# A minibinder on a bacterial hydrogenase maturation protease

The binder covers a surface of this bacterial hydrogenase maturation protease where an acidic patch adjoins a tyrosine-rich helix and a loop bearing proline, methionine and histidines.

Target sequence: MILIIAYGNSLRRDDGAGLVLAEVLERVWKDRRLEVHLESVHQLTPELAETIAGEQVSAVVFVDTRVVDPGVDNLKVQTRPLPPPENPSASMGHHVSPEVLMAYARYLYHKTPPAWLVTAPGVDFDHGEGLSQVALHALSGVPDFLRSLPCDWPLGPSRE

Starting binder, 64 residues: MPPRVTEEEVLRHAREVNEEAEARGLEPVSYDTAVDMVYRVLVARERRERRRRRRRRRRRRRRR

The two are predicted to dock like this:
Amino acid sequence: MILIIAYGNSLRRDDGAGLVLAEVLERVWKDRRLEVHLESVHQLTPELAETIAGEQVSAVVFVDTRVVDPGVDNLKVQTRPLPPPENPSASMGHHVSPEVLMAYARYLYHKTPPAWLVTAPGVDFDHGEGLSQVALHALSGVPDFLRSLPCDWPLGPSRE
Amino acid sequence: MPPRVTEEEVLRHAREVNEEAEARGLEPVSYDTAVDMVYRVLVARERRERRRRRRRRRRRRRRR
């Protein structure tokens, strides 16, 4: 099973782009008859580490918005592998990140599924609903994004 | 009504974290880190379970 964890505030324009991107990914993978589960949240919370550690979880895909300057930055959907989990520490603070969740899954539940961060570009973070044209255009590129990856991604080995 | 997350449960789990890390060849975390990690997860899990119970009760009321 692919576990998708999407986070962001849909009332802050492009801060919701990751939520929409995750719905697109879920639909594509369901159409391919893959087992997928989507968790959409406003912000990451610590109990997601237990969800990540589920016996059926074969890969974790975190989906977020990437703040970009459209004059200089890449405007496409991107992915990177998360590094192996580090030791958790009190200095990680109160902020919950994908890395913190993977560390918690490793230390509390003894599970280290492969994990990826996928990001949509965002340029407008004002109050309001709806995505900018930059974010919408990037989302229309999801089929090409997936074709650029190994056919078994995210369940297969990393392309690094 | 008993508390869902108790100090005793948190401290027990925190001790287990480092015992299991050692068994797996992982570097142990400080006791304070283990306690914090266990506490944060257990509290958040309880909050999620309470939200799920309330949603199920609302759905039952609407069907009537």
């Amino acid at each position: 099973m692919i576990l998708i964890i999407a986070y962001g505030n849909s009332l802050r324009r492009d801060d919701g782009a990751g939520l929409v991107l995750a719905e697109v990914l879920e639909r594509v993978w369901k159409d391919r008859r893959l087992e997928v589960h989507l968790e959409s949240v406003h912000q990451l919370t610590p109990e997601l580490a237990e969800t990540i550690a589920g016996e059926q979880v074969s890969a974790v895909v975190f989906v977020d918005t990437r703040v970009v300057d459209p004059g200089v930055d890449n405007l496409k959907v991107q992915t990177r592998p998360l590094p192996p989990p580090e030791n958790p520490s009190a200095s990680m603070g109160h902020h919950v990140s994908p890395e913190v969740l993977m560390a918690y899954a490793r230390y509390l539940y003894h599970k280290t599924p492969p994990a990826w961060l996928v990001t949509a570009p965002g340029v407008d973070f004002d109050h309001g609903e709806g995505l900018s044209q930059v974010a919408l255009h990037a989302l229309s590129g999801v089929p090409d994004f997936l074709r650029s990856l190994p056919c078994d991604w995210p369940l297969g080995p990393s392309r690094e | 009504m008993p508390p869902r997350v108790t100090e005793e449960e948190v401290l027990r789990h925190a001790r287990e974290v480092n015992e299991e890390a050692e068994a797996r060849g992982l570097e142990p975390v400080s006791y304070d880190t283990a306690v914090d990690m266990v506490y944060r997860v257990l509290v958040a899990r309880e909050r999620r379970e309470r939200r799920r119970r309330r949603r199920r009760r609302r759905r039952r009321r609407r069907r009537r």

Nothing here was assayed; all structures and effects on binding are computed.

The binder's first helix and the loop after it lie against target Y107 and H110. Its second helix runs from target P88, across Y104, L108 and P46, to the glutamates E39, E47 and E50. Each step changes the template, meaning the best binder so far.

## R45Y/R48K

Under R45Y/R48K, predicted affinity goes down. Both arginines belong to the binder's second helix, where R45 forms a salt bridge with target E50 and R48 with E39 and E47. The neutral tyrosine only packs against E47 and E50, while the shorter lysine just grazes E47. Lost charge pairing is a plausible cause, and the template stays.

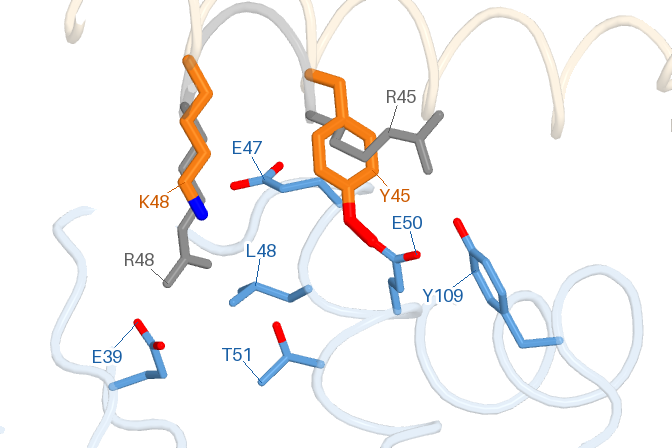
R45Y/R48K near target E39, E47 and E50, with old side chains gray, new ones orange and target residues blue. Throughout, dashed lines are the polar contacts of just the one model drawn; the text goes by what most predictions agree on, which may be fewer bonds.

## A44V/R48K

A44V/R48K makes the binder much poorer in the prediction, with no reliable placement on the target. Binder A44, in the second helix, rests against target P46 and E47. Branched valine may crowd that spot, compounding any cost of lysine at 48.

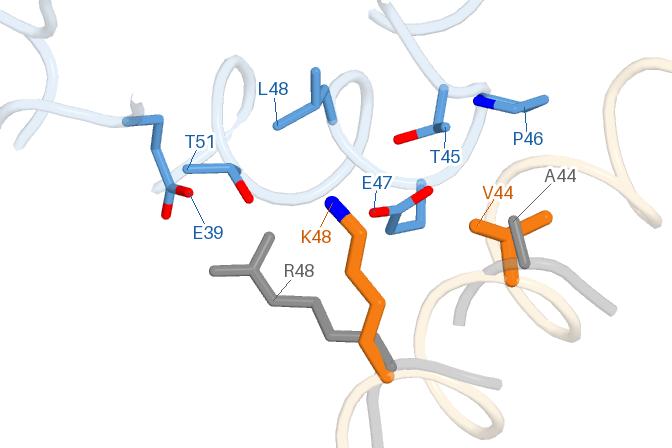
A44V/R48K laid onto the template's pose, near target E39, P46 and E47.

## V17I/E27V/R45Q

Against the template, V17I/E27V/R45Q is predicted to be weaker, and its position is uncertain. V17, in the binder's first helix, only brushes the target, but loop residue E27 hydrogen-bonds to target N87 and, through backbone, to Y107. Valine has no polar side chain, and glutamine at 45 cannot form a salt bridge. Either loss could matter.

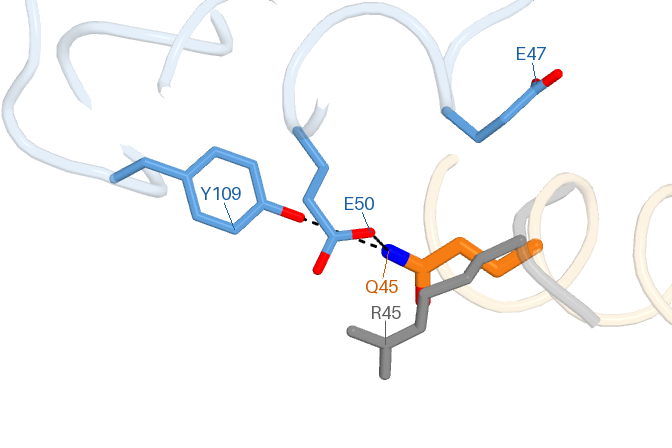
R45Q near target E47, E50 and Y109.

## A44G/R55A

If A44G/R55A is made, binding is expected to be comparable, so the template is retained. Glycine gives up alanine's packing on target P46 and only skims E47, and binder R48 loses its contacts with E47 too. Position 55, farther along the second helix, has no lasting contact either way. The interactions around target E47 appear to have some slack.

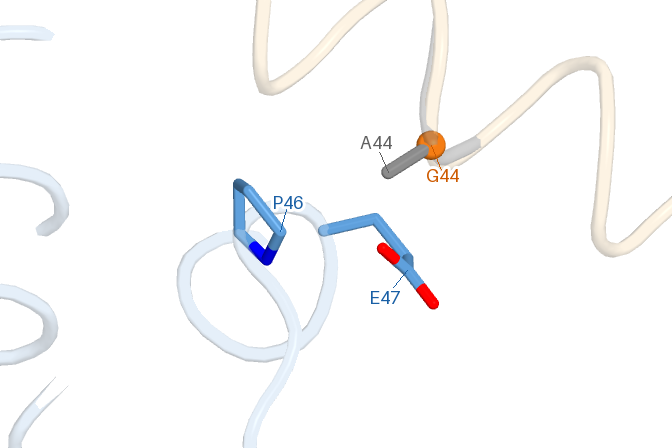
A44G beside target P46 and E47.

## E20T/M37W/R45K

With E20T/M37W/R45K, modelled affinity falls and no clear binding mode emerges. M37, in the binder's second helix, fits among target P88, Y104, Y107 and L108, where a rigid indole may be too bulky. Threonine also shortens the first-helix side chain lying on target H110, and lysine keeps the charge at 45 with less reach.

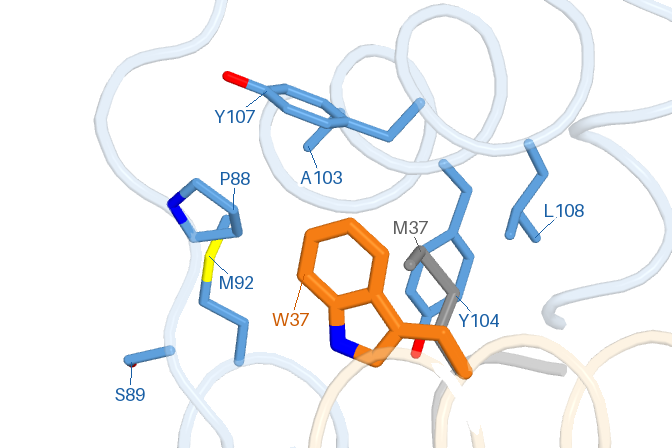
M37W among target P88, Y104, Y107 and L108.

## R24E/V38A

R24E/V38A is predicted to make binding far worse, leaving the complex poorly defined. R24, in the binder's first helix, packs against target H110 and hydrogen-bonds to it. Glutamate is shorter and oppositely charged, and may do neither. Binder V38 scarcely meets target L108, but trimming it could disturb the binder's own fold.

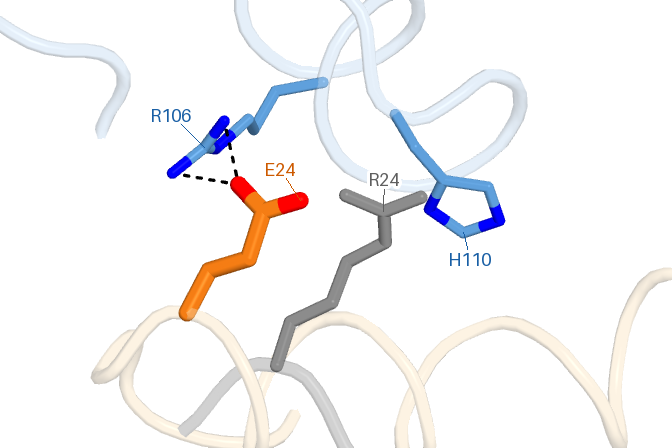
R24E near target R106 and H110.

## R24F/R45L

Compared with the template, R24F/R45L is much weaker in the model, with no dependable pose. Phenylalanine cannot hydrogen-bond to target H110, and leucine cannot pair with target E50. Hydrophobic side chains seem poor substitutes at these polar contacts, though their separate costs are unknown.

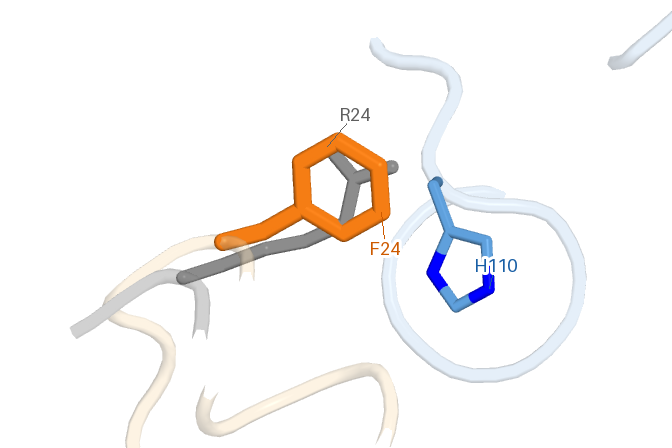
R24F laid onto the template's pose, beside target H110.

## E27K/R45E

If E27K/R45E is made, expected binding is far poorer, and the binder's placement is unresolved. Glutamate at 45 would face target E47 and E50, probably turning attraction into repulsion. Lysine at 27 also removes a side chain able to accept a hydrogen bond from target N87.

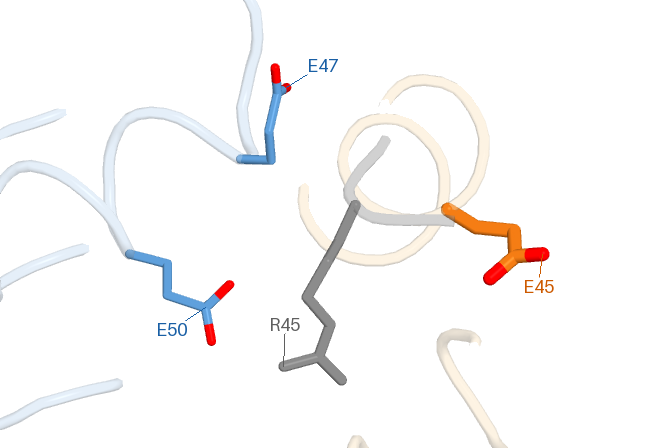
R45E laid onto the template's pose, near target E47 and E50.

## L26D/V29W/D36W

Under L26D/V29W/D36W, predicted affinity drops sharply and no convincing complex forms. In the binder's loop, L26 lies against target R106 and Y107, and V29 against P88 and Y107. Aspartate puts charge into this nonpolar packing, while tryptophan may overfill it. The other tryptophan adds bulk to the second helix, where D36 only grazed target Y104.

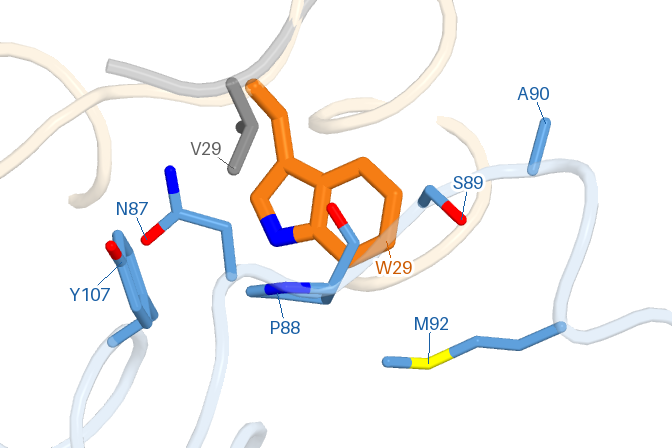
V29W laid onto the template's pose, near target N87, P88 and Y107.

## V29S/V41L

V29S/V41L makes modelled binding much worse, without a trustworthy pose. Serine offers little nonpolar surface to target P88 and Y107. V41, in the binder's second helix, nestles among target P46, Y104 and L108, where leucine may be too long. Together with the previous step, this suggests a preference for a compact hydrophobe at 29.

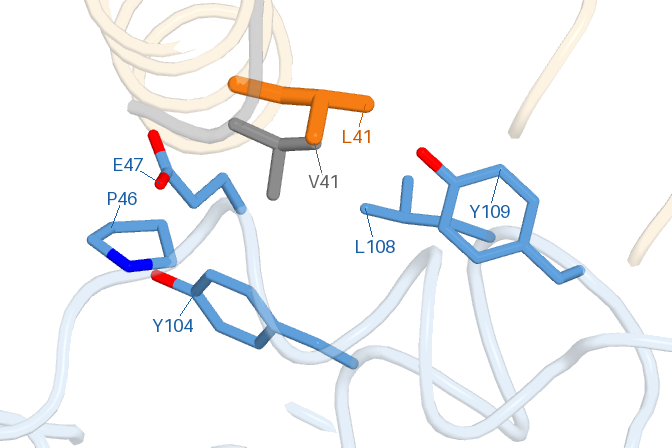
V41L among target P46, Y104 and L108.

## L26F/V41I/R50L

Relative to the template, L26F/V41I/R50L is predicted to be weaker, its orientation uncertain. Binder R50, in the second helix, has no persistent target contact, so the enlarged side chains at 26 and 41 are likelier causes. Isoleucine keeps valine's branching, but even its extra carbon may be hard to accommodate.

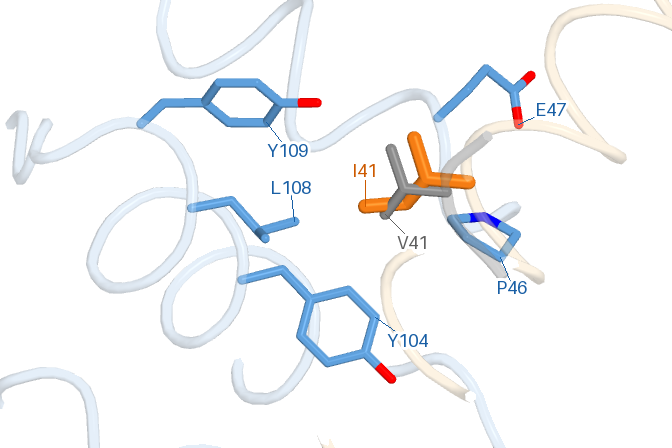
V41I among target P46, Y104 and L108.

## T33V/M37A

If T33V/M37A is made, binding is predicted to be better, and this variant becomes the template. At 33, early in the binder's second helix, valine keeps threonine's packing on target P88 and S89 but gives up a hydrogen bond to the A90 backbone. Alanine at 37 still meets target Y104 and L108 but no longer reaches P88 or Y107.

The neighbors adjust: binder V17 packs on target L108 and binder P28 gains a backbone hydrogen bond to target N87, while L26 loses target R106 and E27 loses its bond to Y107. A nonpolar residue may suit the proline beside position 33, but neither change is tested alone.

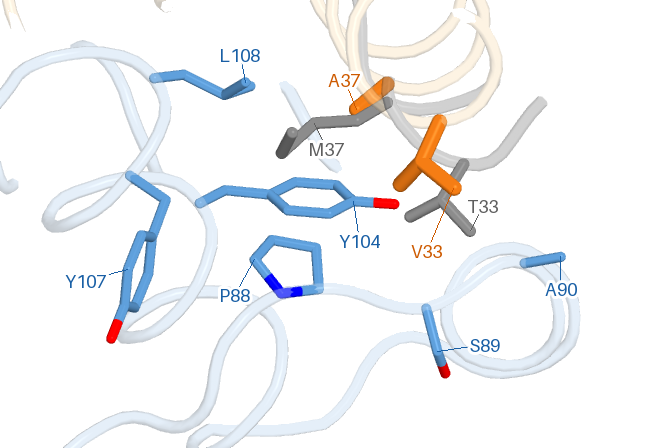
T33V/M37A near target P88, S89, A90, Y104, Y107 and L108.

## E20P/A37P/R52Q

Under E20P/A37P/R52Q, computed affinity falls steeply, and the binder has no settled position. Proline lacks the backbone NH that a helix needs, and here one enters each helix, at residues facing target H110 and Y104/L108. Distorted helices are a likelier cause than losing binder R52's glancing contact with target E39.

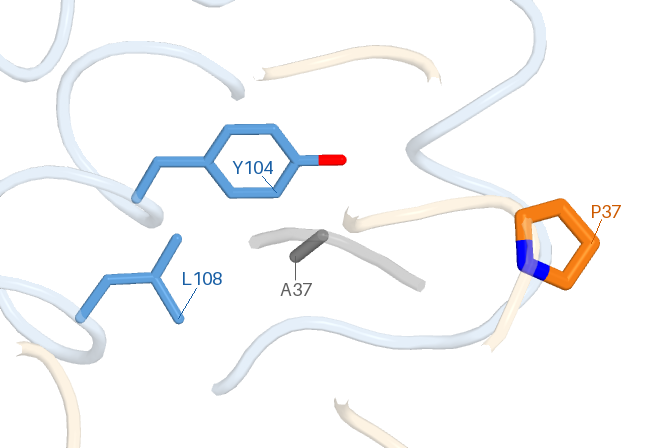
A37P laid onto the template's pose, near target Y104 and L108.

## H13R/R40M

H13R/R40M is predicted to make binding far worse, with no credible pose. H13, in the binder's first helix, packs on target Y109. R40, in the second, packs on target P46 and G93 and hydrogen-bonds to the G93 backbone. Methionine keeps a long, flexible chain but cannot donate that bond, which may explain the loss.

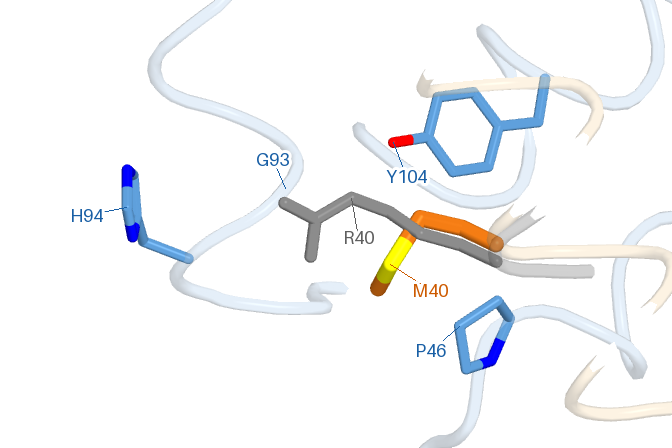
R40M near target P46, G93, H94 and Y104.

## E20R/A21L/R40L

Set against the template, E20R/A21L/R40L is much weaker in the prediction and cannot be placed with confidence. Leucine, like methionine, offers the target's backbone no hydrogen bond from position 40. Larger side chains at 20 and 21 could also crowd target H110, so R40L cannot take all the blame.

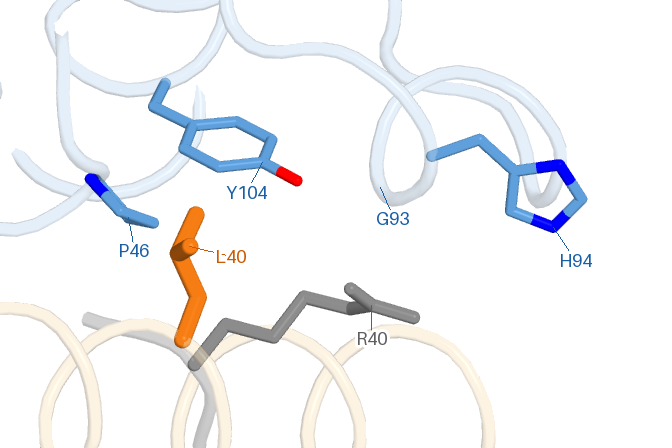
R40L laid onto the template's pose, near target P46, G93, H94 and Y104.

## H13R/E19A/A37M

If H13R/E19A/A37M is made, expected binding is better, and the variant is carried forward as the template. The restored methionine spans target P88, Y104, Y107 and L108. Binder E20 gains a hydrogen bond to target H110, A21 packs on Y107 and L26 regains R106, while the recent V17 and P28 contacts fade.

Arginine at 13 gives up packing on target Y109 and only brushes L108, and position 19, also in the first helix, has no stable contact before or after. Refilling the space at 37 may therefore drive the gain, though this is not isolated. H13R is evidently tolerated here, which points to R40M as the earlier culprit.

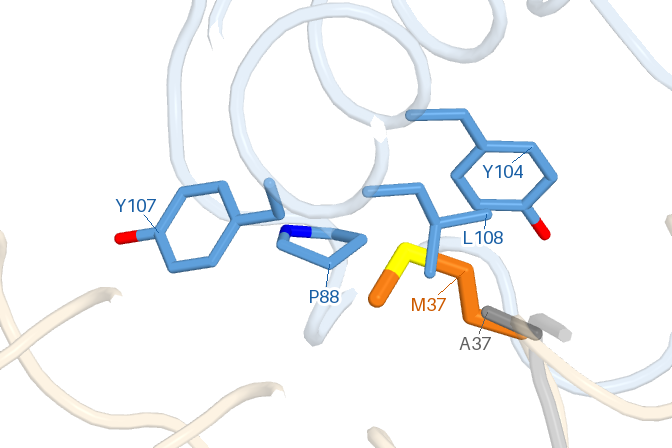
A37M among target P88, Y104, Y107 and L108.

## S30P/D36E/V38A

Under S30P/D36E/V38A, predicted affinity goes down greatly, and the template stands. Locally, little happens: proline in the binder's loop skims target P88, position 36 still packs on target M92, and 38 still grazes L108. Farther off, binder A21 and L26 lose their packing on target Y107, and L26 on R106, despite new contacts from V17 and R40. Proline may reshape the loop, or alanine may loosen the fold.

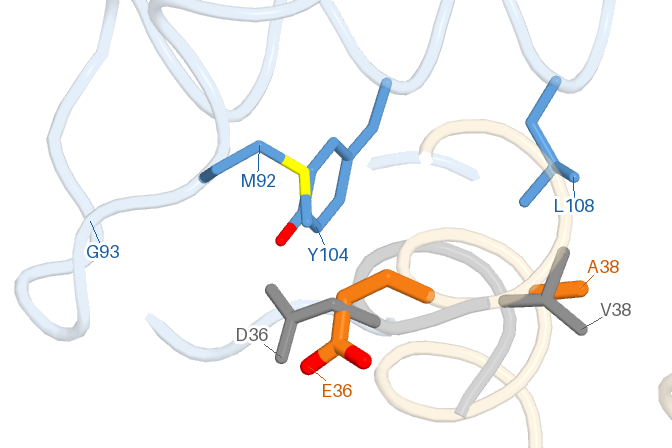
D36E/V38A near target M92, G93, Y104 and L108.

## The final design

The best binder carries H13R/E19A/T33V, with M37 back in place. It is predicted to bind far better than the start, through a confidently modelled interface.

Final sequence: MPPRVTEEEVLRRAREVNAEAEARGLEPVSYDVAVDMVYRVLVARERRERRRRRRRRRRRRRRR

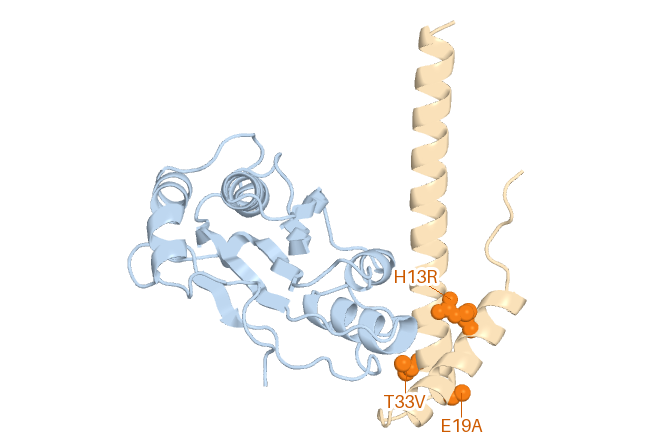
The final complex, with the target pale blue, the binder pale orange and side chains that differ from the start as orange spheres.

## What this target wants

Since changes always came in groups, these preferences are inferences. The predictions favor a closely fitted nonpolar center: binder L26 and V29 around target Y107, V33 against target P88, S89 and M92, and V41 among target P46, Y104 and L108. Position 37 accepts alanine, but the best design has flexible methionine there. Position 44 favors a small residue, alanine or glycine.

Around this center, the predictions favor polar side chains with reach. Binder R40 hydrogen-bonds to target Y104 and the backbone of S91 and H94. Binder E20 and R24 engage target H110, and E27 engages N87. Binder R45 and R48 pair with target E50 and E39, and every variant replacing either arginine is predicted to bind worse, even with lysine.

The predictions argue against extra bulk at 26, 29, 37, 41 or 44, hydrophobic replacements at 24 or 40, negative charge facing the target's glutamates, and proline within the binder's helices.